User: The target is an acylphosphatase from a Flavobacteriales bacterium: MIIHLNIKVHGKVQGVGFRKFAQRIANENSISGFCVNQIDGTVYLEIETTQMRADQFLEWMYRGSIMAKVSKIDVEPAKLEGFKYFEIRK

The starting binder is a nanobody: QVKLEESGGGLVQAGGSLRLSCAASGRTDSILLMGWFRQTPGKERELVAAIFWRSGSAHYADSVKGRFTISRDNAKSTVYLQMNSLKPEDTAVYYCAALDSISYKTYWGPGTQVTVSS

Where do they meet?

Reply: The site combines the target's helical Q51, A54, D55, L58, E59, Y62 and R63, its strand residues I3, L5, S71, K72, V75 and P77, and its loop residues K69 and V70. Numbering is sequential along each chain, with no antibody scheme. All structures and binding changes here are computed, and none is confirmed by measurement. Each step is compared with the template, the best design so far, initially the starting nanobody.

User: If S101G/Y104F goes into the binder's CDR3, is the complex more or less stable?

Reply: Much less stable, by prediction, with no reliable pose. In the template, binder S101 grazes target Q51 and D55, while binder Y104 packs against target I3, L5, L58, V75 and P77 and hydrogen-bonds to D55. Phenylalanine keeps the ring but cannot make that bond. Glycine may also loosen the loop, so the cause is unresolved.

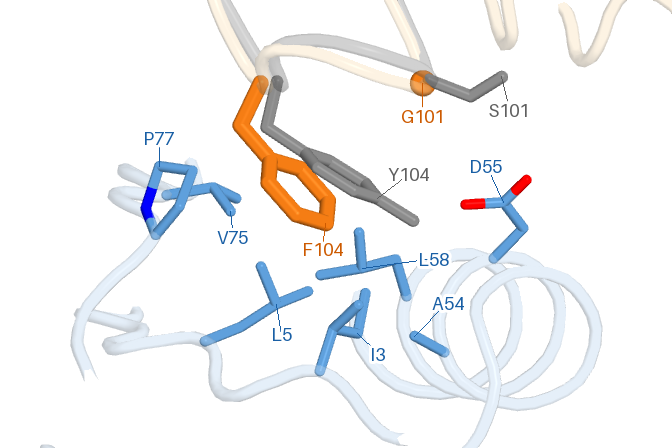
S101G/Y104F near target L5, D55 and L58, with old side chains gray, new ones orange and target residues blue. The close-ups each come from a single predicted structure, whose polar contacts are dashed; the text goes by what most predictions agree on, which may be fewer bonds.

User: Does S101I/Y104G make a weaker binder?

Reply: Yes, far weaker in the model, which finds no convincing placement. Glycine strips away the side chain covering the target's hydrophobic patch, and isoleucine puts a nonpolar group beside polar target Q51 and D55.

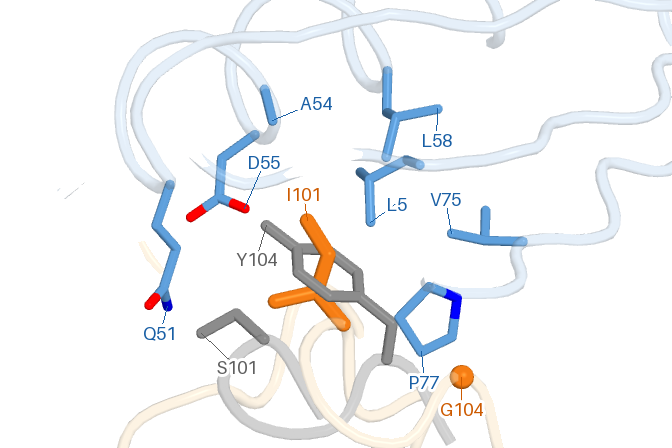
S101I/Y104G with target L5, Q51, D55 and L58.

User: Is S57T/Y104E a poorer binder than the template?

Reply: Yes, it is predicted to be much poorer, and its position is uncertain. Binder S57 in CDR2 only skims target E59 and R63, so threonine disturbs little contact. Glutamate at 104 seems the greater liability, bringing negative charge to hydrophobic residues and acidic target D55.

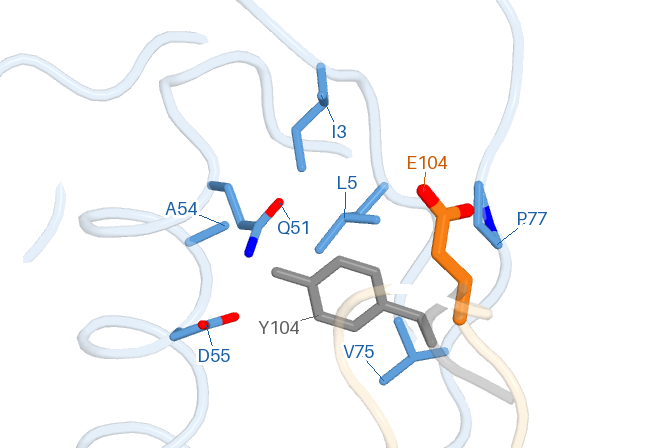
Y104E with target I3, L5, D55 and V75.

User: For F52I/Y104F, which way does binding move?

Reply: Sharply downward in the prediction, leaving no dependable pose. Binder F52 in CDR2 lies against target L58, E59 and Y62, and isoleucine lacks its flat face. The hydroxyl at 104 goes too, again with a companion edit, so its own value remains unclear.

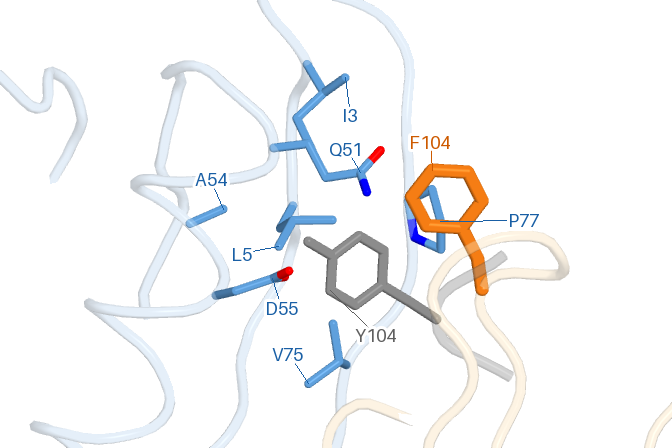
Y104F with target I3, L5, D55 and P77.

User: With S103P/Y104S, is the complex more or less stable?

Reply: The computed complex is far less stable and has no settled arrangement. Serine offers a hydroxyl at 104, but probably lacks the reach for target D55 and the bulk for the hydrophobic patch. Proline restricts the CDR3 backbone where binder S103 just brushes target P77.

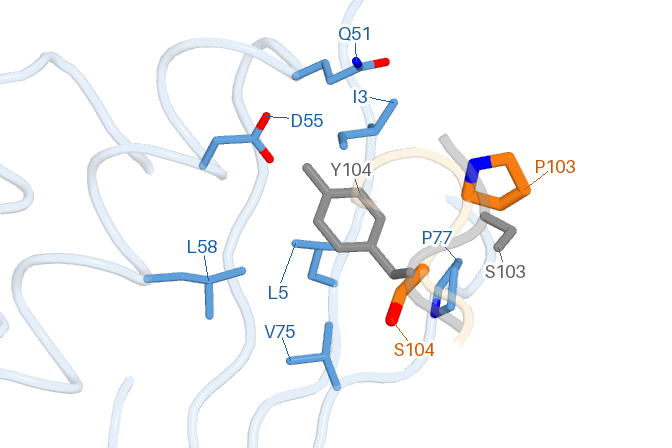
S103P/Y104S with target D55, V75 and P77.

User: Does L33I/Y104G weaken binding?

Reply: Yes, greatly, according to the model, which cannot place the binder reliably. Binder L33 in CDR1 rests on target Y62, and isoleucine shifts its branch toward the backbone. Losing the whole tyrosine side chain at 104 is the more drastic change, though the effects are not separated.

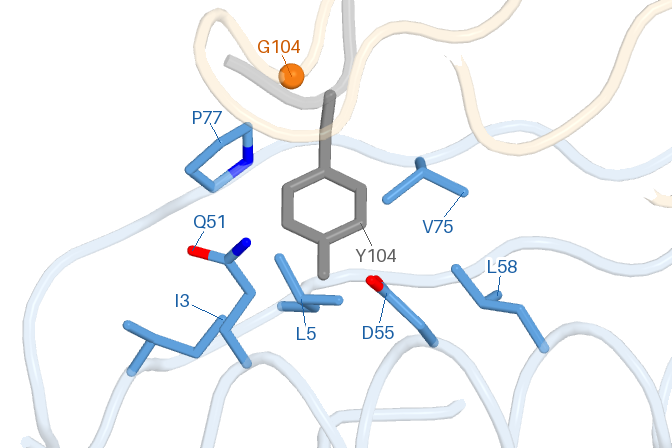
Y104G with target I3, L5, L58 and V75.

User: Is L32Y/F52Y poorer than the template?

Reply: Yes, predicted binding is much poorer, with no trustworthy pose. Binder L32 in CDR1 packs against target D55, and binder F52 against the same helix. Both replacements are larger and more polar, so crowding or a buried, unpaired hydroxyl could be responsible.

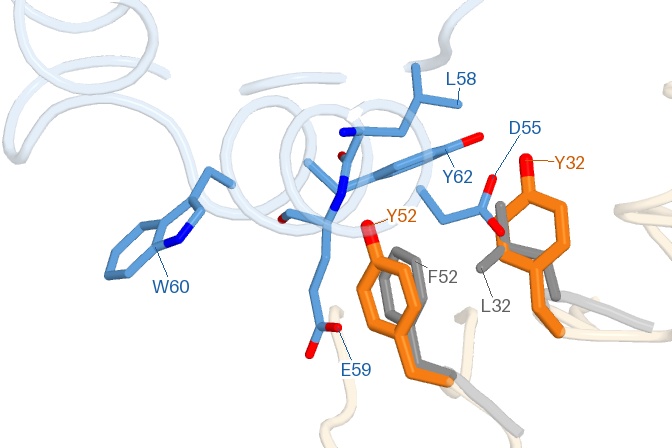
L32Y/F52Y with target D55, L58, E59 and Y62.

User: What direction does binding take with H59Y/Y104I?

Reply: Steeply downward, as computed, and no clear binding mode emerges. Binder H59 in CDR2 packs on target Y62 and hydrogen-bonds to the backbone of Y62 and V70, a geometry the longer tyrosine is unlikely to reproduce. Isoleucine keeps 104 hydrophobic but offers neither a ring nor a partner for target D55.

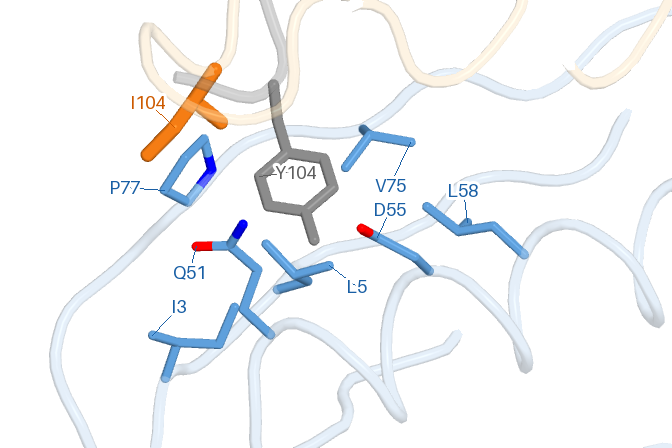
Y104I with target L5, D55, L58 and V75.

User: Does L32T/S55D leave the complex more or less stable?

Reply: Far less stable, the prediction says, without a well-defined pose. Binder S55 in CDR2 hydrogen-bonds to target E59, which an aspartate would tend to repel. Threonine at 32 also offers less surface to pack against target D55.

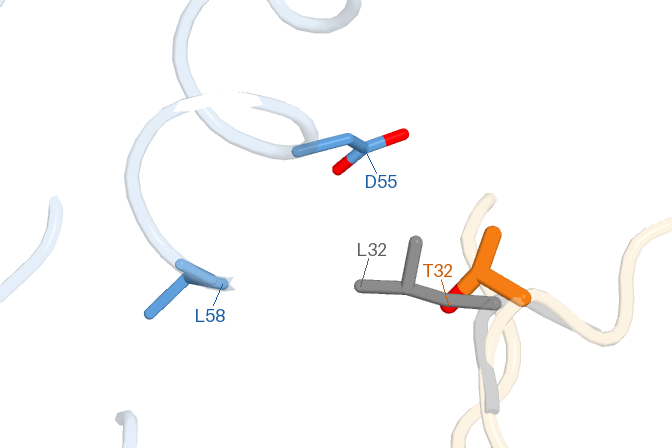
L32T with target D55 and L58.

User: Is the binder weaker with S55H/S101T?

Reply: Yes, it is expected to be much weaker, and its placement is doubtful. Histidine can donate a hydrogen bond, but may be too bulky for serine's spot beside target E59. Threonine adds a methyl group near target Q51 and D55, which could also interfere.

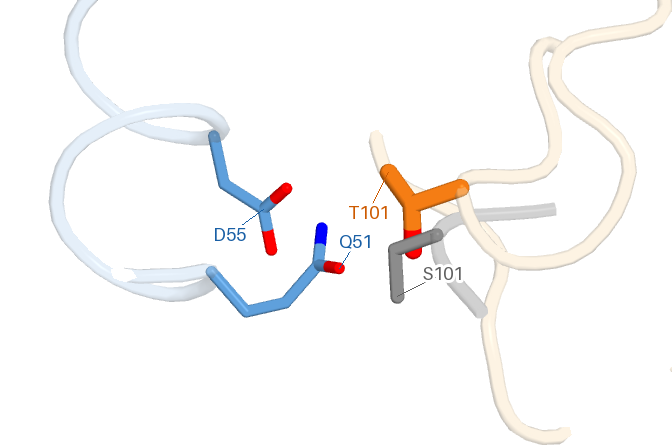
S101T with target Q51 and D55.

User: Is L32G/Y104Q a poorer binder?

Reply: Yes, far poorer in the model, with no credible pose. Glycine removes the leucine side chain lying on target D55. Glutamine could in principle hydrogen-bond to D55, but is a poor substitute for a ring against target I3, L5 and V75.

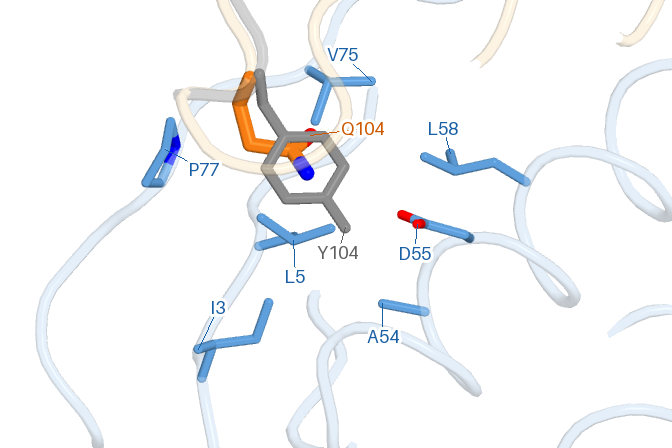
Y104Q with target L5, D55 and V75.

User: Which way does F52I/Y104R shift binding?

Reply: Strongly downward, by prediction, and the binder finds no firm position. Arginine might pair with target D55, but would bring charge into a largely hydrophobic patch. The binder also gives up the F52 ring against target L58, E59 and Y62.

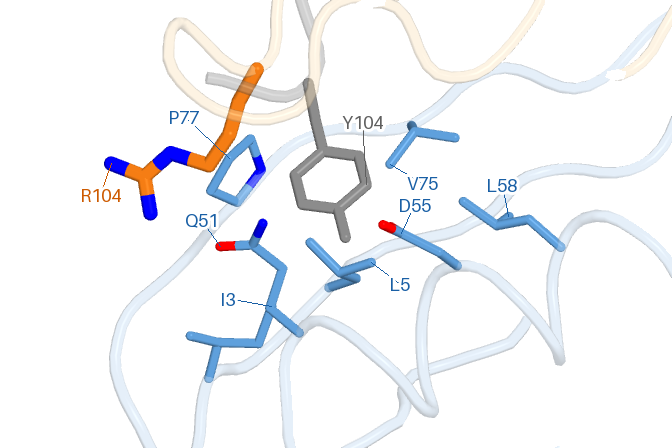
Y104R with target L5, D55 and L58.

User: Is the complex more or less stable with S55H/I102T?

Reply: Less stable as modelled, though the drop is milder than in the preceding steps. The pose is again uncertain. Binder I102 in CDR3 has no steady target contact, so disturbing the bond from binder S55 to target E59 is a plausible cause, without being isolated.

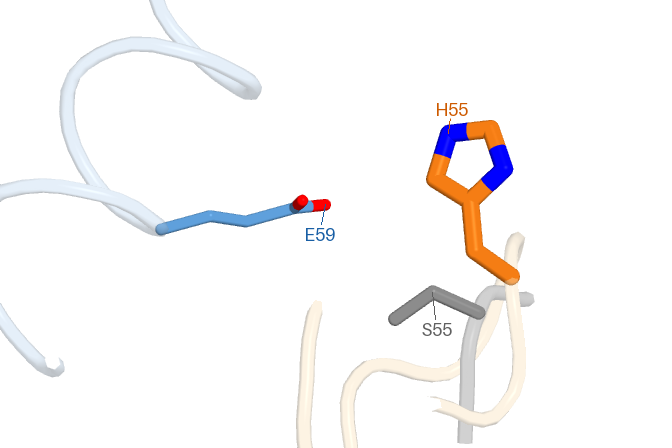
S55H with target E59.

User: Does I102S/S103N make the binder weaker?

Reply: Not weaker; it is predicted to be stronger. Binder S102 now lightly touches target Q51, and N103 brushes target P77 as serine did. Nearby, binder S101 gains a hydrogen bond to target D55, while binder Y104 loses its packing on P77. The polar pair may let CDR3 settle differently, though neither edit can be credited alone. This variant becomes the template.

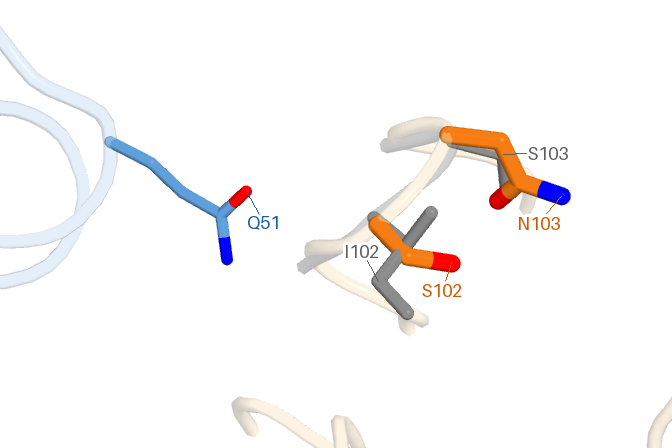
I102S/S103N with target Q51.

User: Is D29S/S57F poorer than this template?

Reply: No, it is a better binder in the prediction. Binder S57 only skims target E59 and R63, whereas F57 packs against both and against Y62. Elsewhere, the binder's framework L47 gains packing on target K72, its H59 on V70, and its Y104 on P77 again. The ring plausibly covers unused helix surface. Position 29 in CDR1 makes no steady contact before or after, but removing its charge may contribute. Both edits join the template.

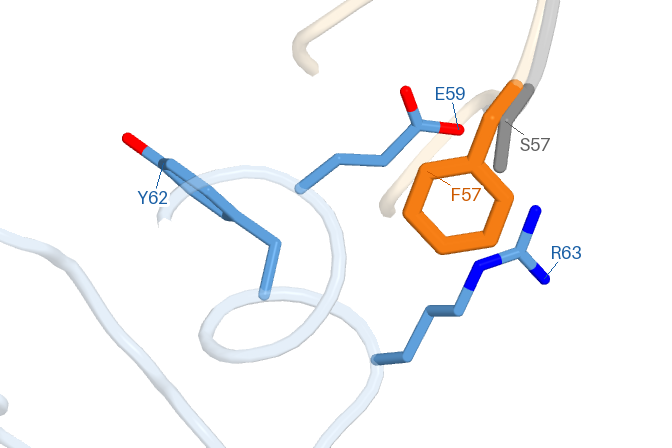
S57F with target E59, Y62 and R63.

User: Which way does binding go with F57Q/Y104N?

Reply: Far downward, as computed, with no reliable pose. Amides replace two rings, one on target E59, Y62 and R63 and one on the hydrophobic patch. Both can form hydrogen bonds, but probably cannot replace that broad packing.

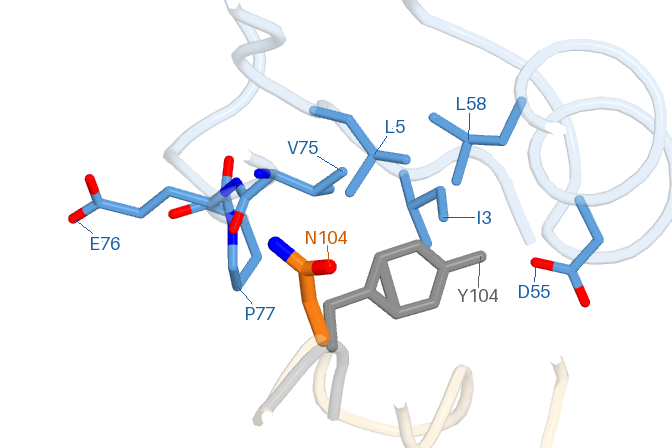
Y104N with target I3, L5, D55 and V75.

User: With L32I/H59D, is the complex more or less stable?

Reply: The modelled complex is much less stable, and its geometry is unresolved. Binder H59 packs on target Y62 and V70 and hydrogen-bonds to the V70 backbone. Aspartate is shorter and normally cannot donate a hydrogen bond. Isoleucine at 32 may also fit differently against target D55.

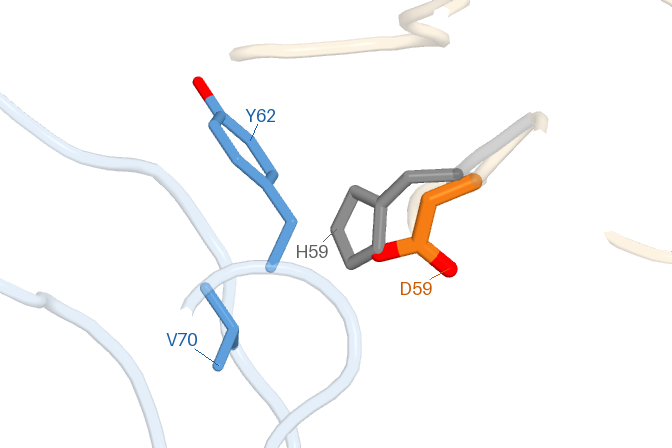
H59D with target Y62 and V70.

User: Does L32P/L33I weaken the binder?

Reply: Yes, predicted binding is far weaker, although a pose remains. Binder P32 still packs on target D55, but I33 only grazes target Y62, where leucine packs. New packing of binder F52 on target L58 and binder S101 on target Q51 does not compensate. The thinner Y62 contact or proline's constraint on CDR1 may be the cost.

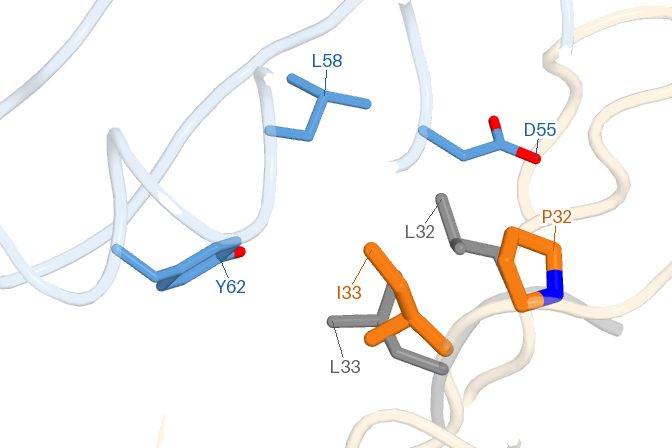
L32P/L33I with target D55, L58 and Y62.

User: Is L32F/S55T a poorer binder than the template?

Reply: Yes, much poorer by prediction, despite added contacts. Binder F32 reaches target L58 as well as D55, and binder T55 keeps the hydrogen bond to target E59 while also packing on it. Binder F52 gains packing on target L58, and binder S101 on target Q51, but S101 loses its hydrogen bond to D55. That loss may matter, though the contacts do not readily explain so large a drop.

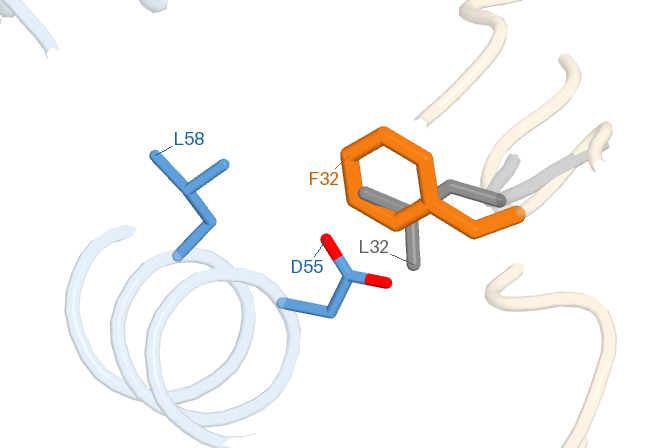
L32F with target D55 and L58.

User: Which design is best overall?

Reply: The template carrying D29S/S57F/I102S/S103N, which is predicted to bind far better than the start and has a well-defined modelled interface: QVKLEESGGGLVQAGGSLRLSCAASGRTSSILLMGWFRQTPGKERELVAAIFWRSGFAHYADSVKGRFTISRDNAKSTVYLQMNSLKPEDTAVYYCAALDSSNYKTYWGPGTQVTVSS

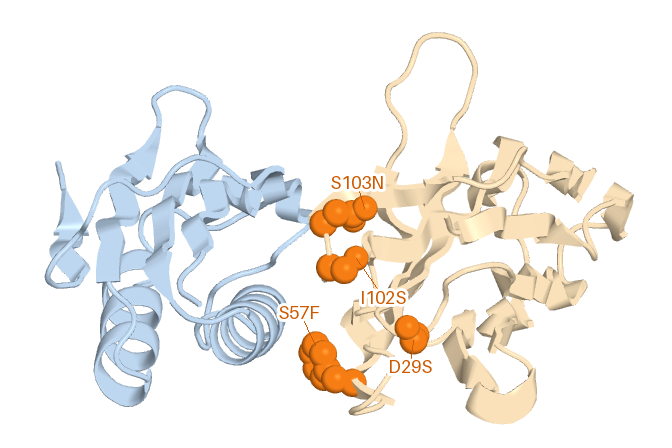
The whole final complex, with the target pale blue, the binder pale orange and side chains that differ from the start as orange spheres.

User: What does this target want from a binder?

Reply: The predictions favor tyrosine at binder 104, with its ring on target I3, L5, L58, V75 and P77 and a hydrogen bond to D55. Around target Y62, they favor the binder's L33, aromatic F52 and F57, and H59, which also bonds to the target's V70 backbone. Small hydroxyl side chains suit the helix's polar groups: binder S55 bonds to target E59, and binder S101 to Q51 and D55. Binder L32 packs on target D55, while the framework's L47 rests on target S71 and K72 and its D62 forms a salt bridge with target K69.

The predicted gains come at positions with little or no initial contact, through polar residues at binder 102 and 103 and a ring at 57 paired with serine at 29. Every variant replacing binder L32, L33, F52, S55, H59, S101 or Y104 fares worse. Since all edits come in pairs, individual requirements remain inferences, but the predictions argue against removing the interface rings, placing acids beside target D55 or E59, and adding bulk at binder 32 or 55.